# A nanobody against a Microbacterium DUF3263 domain-containing protein

The starting design was a 114-residue nanobody that sat with all three CDR loops against a largely helical face of its target, a DUF3263 domain-containing protein from Microbacterium.

Starting design: QVQLVESGGGLVQAEGSLRLSCLVSGDTFSRAILGWYRQAPGKQREFVARIFSSGNTFYADSVRGRFTISKDNSKKTLYLQMGSLQPEDTAVYYCRLSSYGEYWGQGTQVTVSS

Target: MASWPAMPAPTPADLLDFERAHPRHNGSKEEKIIRELGIGPARYYQLLARVAASPEGMQHDPLTARRVRERGSRRLVA

Predicted complex (target, then binder):
Amino acid sequence: MASWPAMPAPTPADLLDFERAHPRHNGSKEEKIIRELGIGPARYYQLLARVAASPEGMQHDPLTARRVRERGSRRLVA
Amino acid sequence: QVQLVESGGGLVQAEGSLRLSCLVSGDTFSRAILGWYRQAPGKQREFVARIFSSGNTFYADSVRGRFTISKDNSKKTLYLQMGSLQPEDTAVYYCRLSSYGEYWGQGTQVTVSS
Repeated sequence: MASWPAMPAPTPADLLDFERAHPRHNGSKEEKIIRELGIGPARYYQLLARVAASPEGMQHDPLTARRVRERGSRRLVA
Repeated sequence: QVQLVESGGGLVQAEGSLRLSCLVSGDTFSRAILGWYRQAPGKQREFVARIFSSGNTFYADSVRGRFTISKDNSKKTLYLQMGSLQPEDTAVYYCRLSSYGEYWGQGTQVTVSS
């Protein structure tokens, strides 16, 4: 069974632009991730974490990338 | 403050073309996610096209191949080139900007006659 993708995959810039536009986690953001990026919220955050650590992401939006990395690190601290 | 002003709507015969413009005031244009939506009478507003700051574009299936979204950062203007227009494309077309919030234009009427 093949599903025709509704949209191409988001680029590193697209993910950071979206995160900047919607910084708070909530149900409205989750709906927008599906509708506007064509991916699930879990996939979004997986990709966002990779992009925030990547040279392309840090070059595109270093402040948003740093905030994403800092939020991820905080979740691992006891 | 961000303001969006659409123009270019009008009456056109089927198979015709129109170019919509959306002039944006404010500093956020080049970094914003931009798009076009439309609403026909008695229907919900629906997605038409989106362009990210990367230049990556997305289209609704119903307009793919007929419509082209583009922008000019120096003029702070978003465009929708509409070709092969059909009566079902008749709607009020809205531009949308998303950055540190969501902003909508007032809409411009497109009417496609057969």

Numbering runs sequentially along each chain, without an antibody scheme. In the binder's CDR1, R31 made a backbone hydrogen bond to target R20, and I33 lay against target D17 and F18. In CDR2, S53 hydrogen-bonded to target D17, and S54 and N56 to target D14. Nearby, binder R50 rested on target E36, binder F52 on target D14 and L37, and binder F58 on target M7 and P8. In CDR3, R96 formed a salt bridge with target E36, and Y100 leaned on target R20.

All structures and outcomes came from computed predictions, and none was measured. Each step applied one or more swaps to the best binder so far, called the reference.

## The CDR1 and CDR2 face

Step 1 was N56→D, predicted to underperform the reference. The asparagine had hydrogen-bonded to target D14, whereas the aspartate variant could not be placed reliably. An amide can donate a hydrogen bond to a carboxylate, while a second carboxylate would probably repel it.

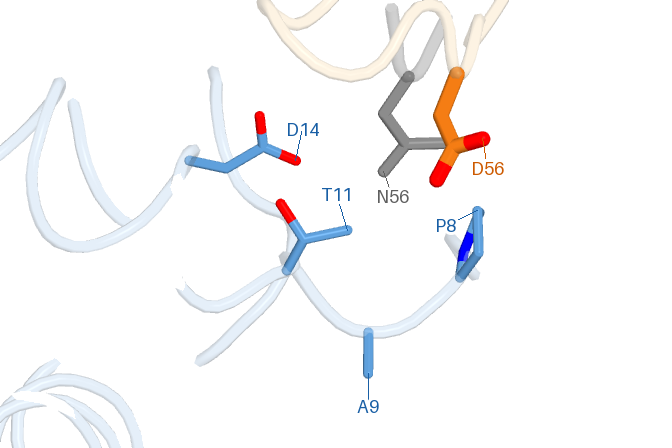
Binder N56→D beside target T11 and D14, with the old side chain in gray, the new one in orange and target residues in blue. Here and below, any dashes link polar atoms that lie close in one sampled model; the text counts only contacts that most of the models share.

When I33→L was applied in step 2, predicted binding stayed about flat. Leucine kept the contact with target F18 but lost target D17, while binder Y37, F47 and R50 gained interactions with target E36. These changes may have offset one another, and isoleucine stayed.

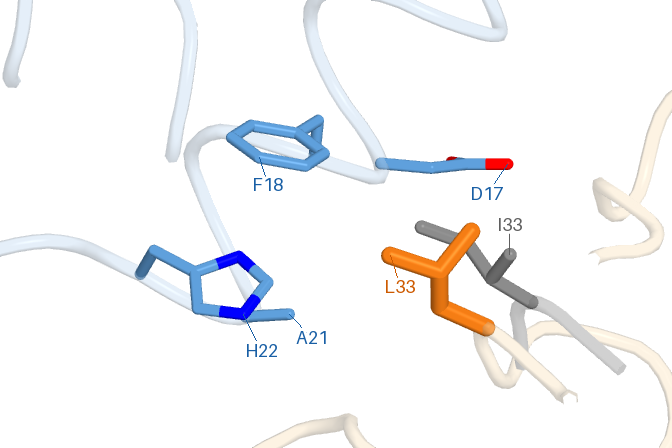
Binder I33→L beside target D17, F18 and A21.

Once F58→K was made in step 3, the binder was expected to grip about as tightly as the reference. Lysine still reached target M7 but no longer P8, and binder R31 gained a hydrogen bond to the backbone of target H60. The ring seemed dispensable, though the swap was not kept.

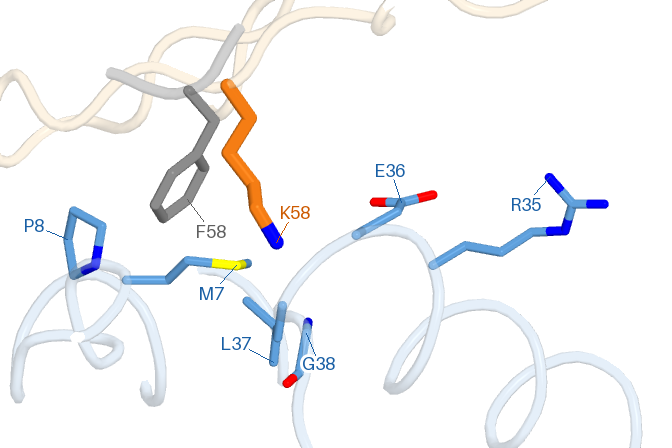
Binder F58→K near target M7, P8 and L37.

Step 4, F52→Q, fell below the reference in the prediction. The ring had lain against target D14 and L37, and without it no dependable arrangement emerged. Polar, flexible glutamine was probably a poor substitute for a broad nonpolar surface beside a leucine.

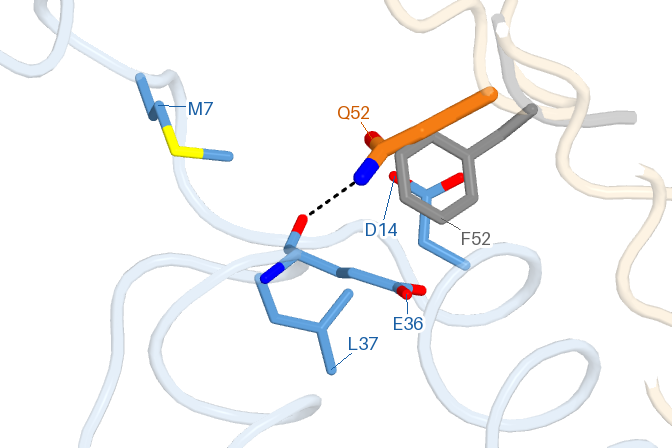
Binder F52→Q near target D14 and L37.

With I33→K applied in step 5, computed binding went down. Isoleucine had covered target D17 and F18, but the lysine variant's position was uncertain. The cost of burying a charge beside the phenylalanine may have outweighed any attraction to the aspartate.

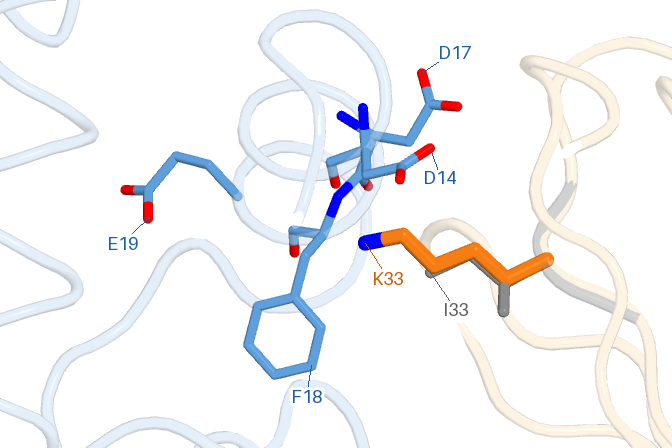
Binder I33→K, laid onto the earlier design's pose, near target D17 and F18.

## CDR3 and the flanks of the site

Once F58→T and S99→Y were made together in step 6, the binder was predicted to grip more tightly than the reference. Threonine kept the contact with target M7 and gave up P8. Binder S99 had only grazed target R20 and A21, whereas tyrosine lay against that arginine, with a backbone-to-backbone hydrogen bond to the alanine. Binder R50 also gained a salt bridge with target E36. Neither swap could be credited alone, and both entered the new reference.

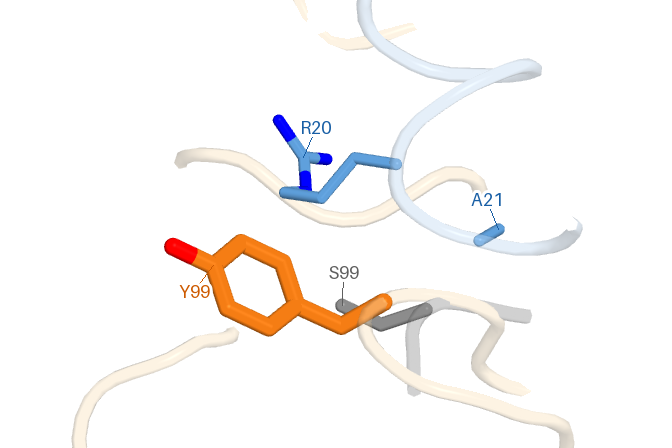
Binder S99→Y beside target R20 and A21.

Step 7, I33→A, was predicted to underperform the reference by a wide margin. Where isoleucine had fitted against target D17 and F18, alanine gave no trustworthy complex. A lone methyl group was probably too small to fill that space.

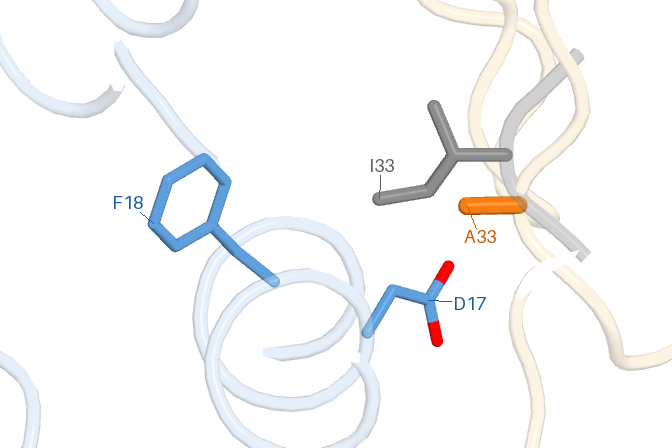
Binder I33→A beside target D17 and F18.

When E102→K was applied in step 8, modelled binding dropped sharply. The glutamate had touched target H22 and formed a salt bridge with target K32, despite lying near the like-charged target E36. The lysine variant could not be positioned with confidence. Reversing the charge presumably turned an attraction into a repulsion, which mattered more than relieving the acid pair.

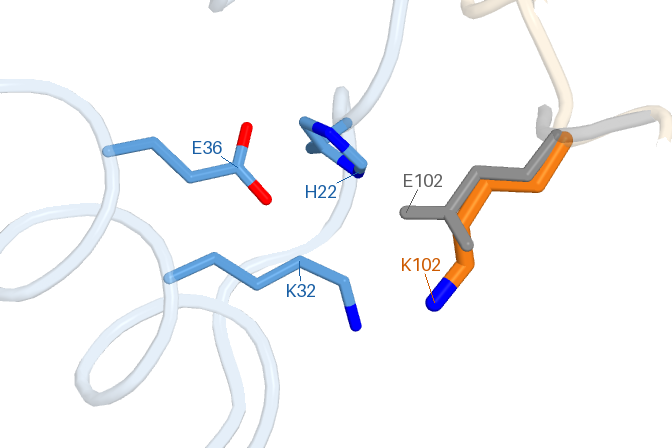
Binder E102→K, laid onto the earlier design's pose, near target H22, K32 and E36.

Once Y99→L was made in step 9, the expected grip was looser than the reference's. Leucine preserved both the packing against target R20 and the backbone bond with target A21, so the contacts did not explain the loss. Possibly a flat ring suited the arginine better than a branched chain.

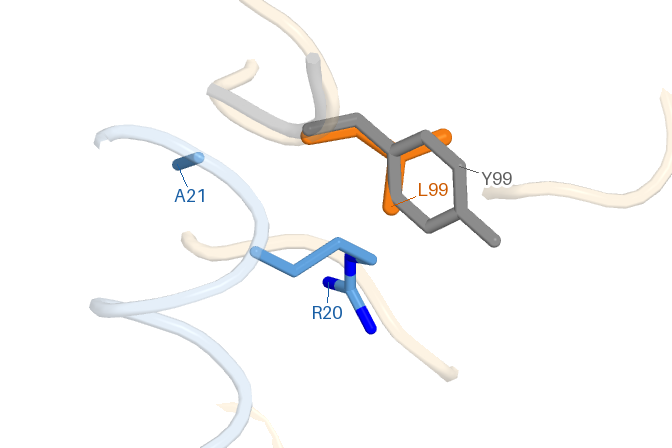
Binder Y99→L beside target R20 and A21.

## Around target H60, R20 and A21

Step 10, S54→Y, was predicted to outperform the reference by a wide margin. Serine had hydrogen-bonded to target D14; tyrosine instead lay against target A13 and H60 and hydrogen-bonded to the histidine. Around target R20, binder Y99 gained a hydrogen bond and binder Y100 a backbone-to-backbone one, while binder R31 lost its backbone bond. The larger side chain probably helped by reaching surface that serine could not, while still offering a hydroxyl. This design became the reference.

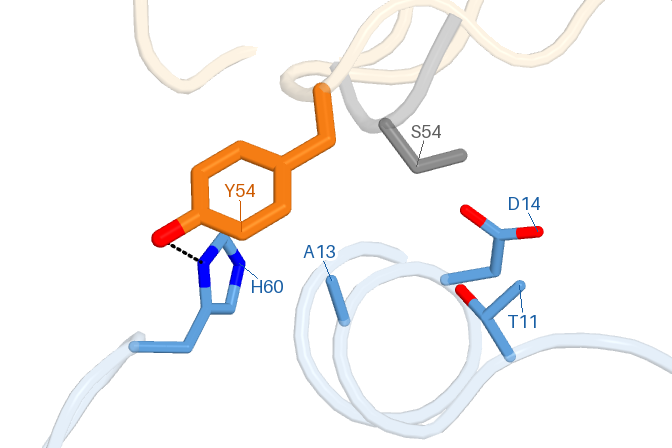
Binder S54→Y among target A13, D14 and H60.

With Y99→A applied in step 11, predicted binding fell steeply. Tyrosine had both rested on target R20 and hydrogen-bonded to it, and the alanine variant found no reliable placement. Its side chain was likely too short to engage the arginine.

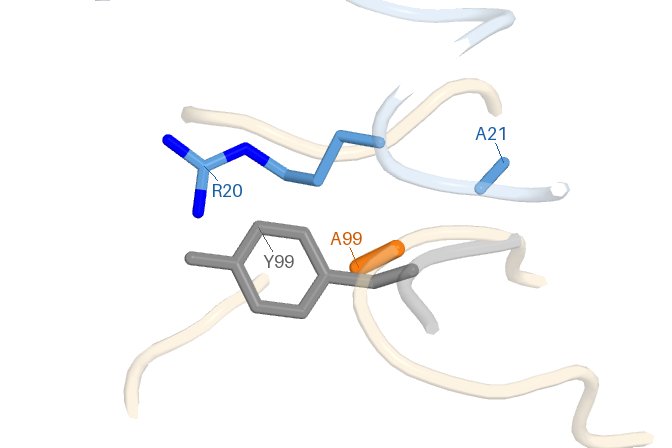
Binder Y99→A, laid onto the earlier design's pose, beside target R20 and A21.

Once S98→A was made in step 12, the binder was expected to hold on more tightly than the reference. Serine had only brushed target A21, and alanine made similarly faint contact with target A21 and H22. Binder R31 regained its backbone bond to target R20, while binder Y99 lost its hydrogen bond there. These contacts gave no clear reason for the gain, though a small adjustment of the loop was plausible. The swap was carried forward.

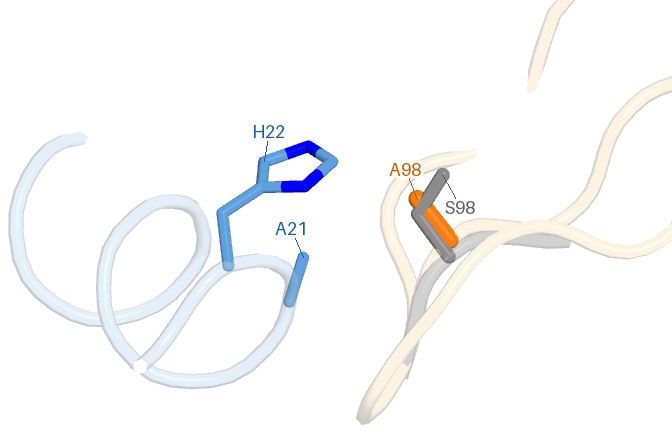
Binder S98→A near target A21 and H22.

Step 13, Y99→M, stood below the reference in the prediction. Methionine lay against target R20 as tyrosine had, but binder Y100 lost its contact with target P23. As with leucine, nonpolar bulk alone seemed insufficient here.

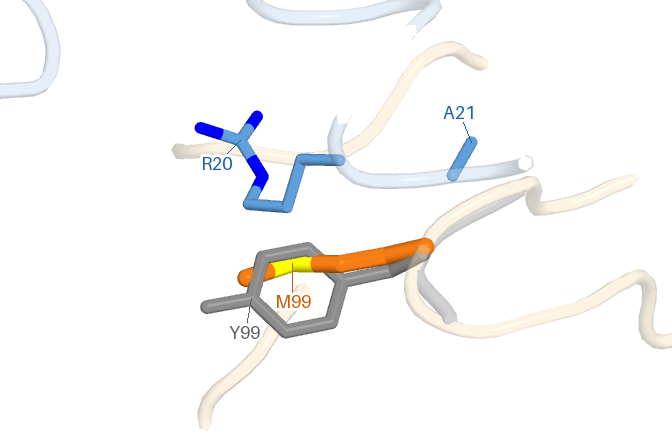
Binder Y99→M beside target R20 and A21.

## Along the target helix from D17 to A21

When I33→L and S53→I were applied together in step 14, computed binding went far down. Binder I33 had rested on target D17 and F18, and binder S53 had held that aspartate through both side chain and backbone. The double variant had no well-defined position. Losing the serine hydroxyl may have hurt, but this step could not separate the two swaps.

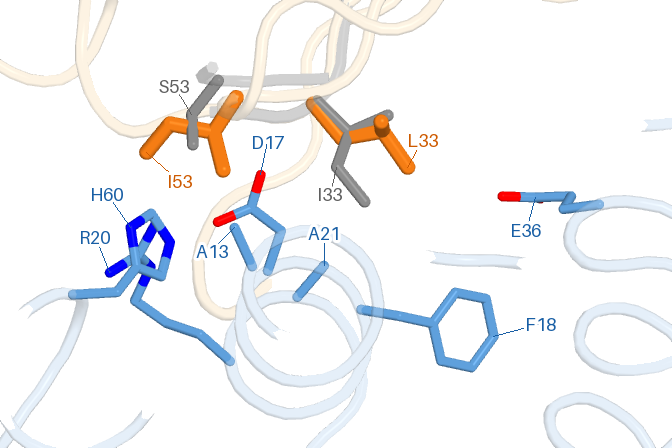
Binder S53→I and I33→L, laid onto the earlier design's pose, near target D17, F18 and A21.

Once I33→L was made alone in step 15, the predicted grip was far looser than the reference's. Leucine touched target F18 and A21 instead of D17 and F18. Binder Y37, F47 and T58 gained contacts with target E36, but binder R96 lost its salt bridge there. Binder Y100 also lost its backbone bond with target R20 and its contact with target P23. A swap that had been neutral in step 2 was now costly, perhaps because it shifted the binder away from CDR3 contacts that had formed since.

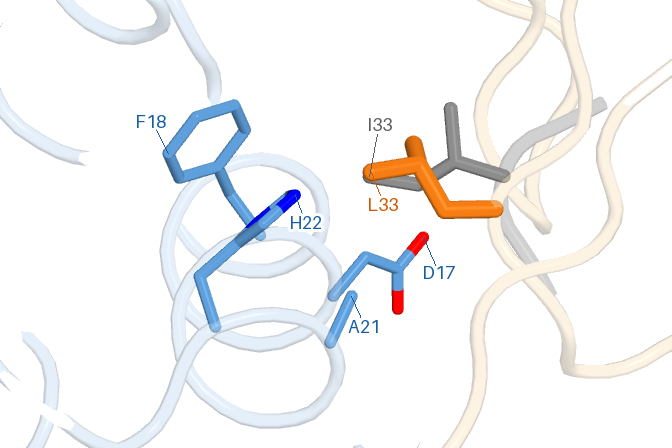
Binder I33→L beside target D17, F18, A21 and H22.

Step 16, Y99→F, roughly matched the reference in the prediction. Both rings rested on target R20, suggesting that the hydroxyl added little in this design. Tyrosine was retained.

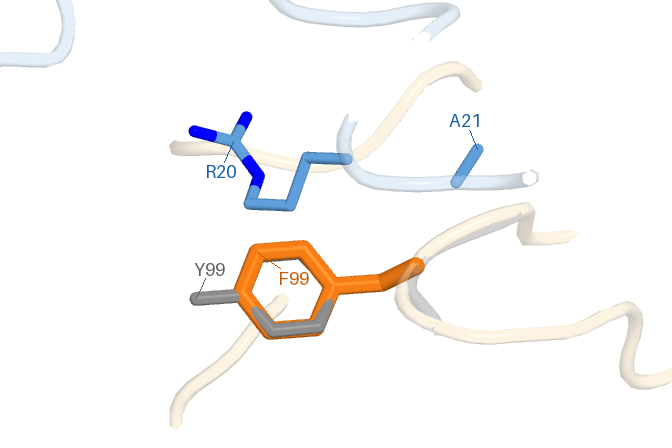
Binder Y99→F beside target R20 and A21.

With Y99→D applied in step 17, predicted binding stayed about level. Aspartate replaced the ring's packing with a salt bridge to target R20, and binder R31 also came to rest against that arginine. Charge pairing apparently offered another way to hold the same residue. The reference was unchanged.

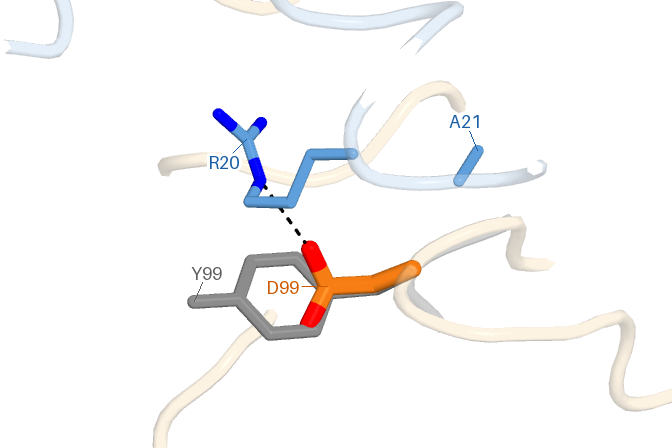
Binder Y99→D beside target R20 and A21.

## The whole interface

The best design was the one from step 12, carrying S54→Y, F58→T, S98→A and S99→Y. It was predicted to bind far better than the start, and its interface was modelled with confidence.

Final design: QVQLVESGGGLVQAEGSLRLSCLVSGDTFSRAILGWYRQAPGKQREFVARIFSYGNTTYADSVRGRFTISKDNSKKTLYLQMGSLQPEDTAVYYCRLAYYGEYWGQGTQVTVSS

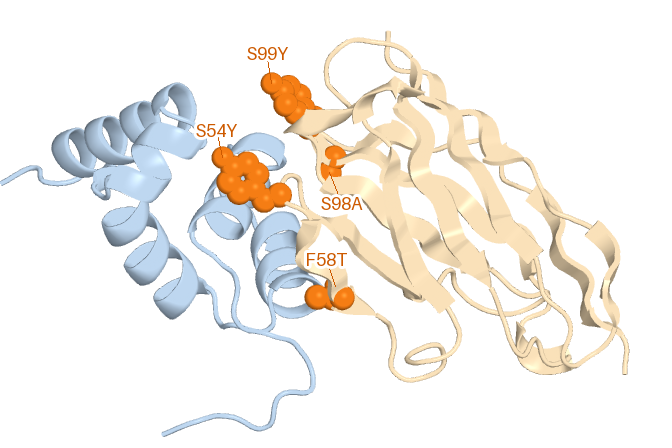
The final complex, with the target in pale blue, the binder in pale orange and side chains that differ from the start as orange spheres.

In CDR1 and CDR2, the predictions favored isoleucine at binder position 33 against target D17 and F18, phenylalanine at 52 against target D14 and L37, and asparagine at 56 as a likely donor to target D14. Tyrosine at binder 54, reaching target A13 and H60, gave the largest gain, whereas binder 58 did not need a ring.

In CDR3, they favored alanine over serine at 98, an aromatic ring or aspartate at 99 facing target R20, and glutamate at 102 beside target K32. Binder S53 on target D17, binder R50 and R96 on target E36, and binder Y100 on target R20, P23 and R67 also supported the modelled interface, though none was varied alone.

The choices to avoid in the binder, by these predictions, were an acid at 56, lysine at 102, glutamine at 52, alanine, leucine or methionine at 99, and a smaller, charged or differently branched side chain at 33.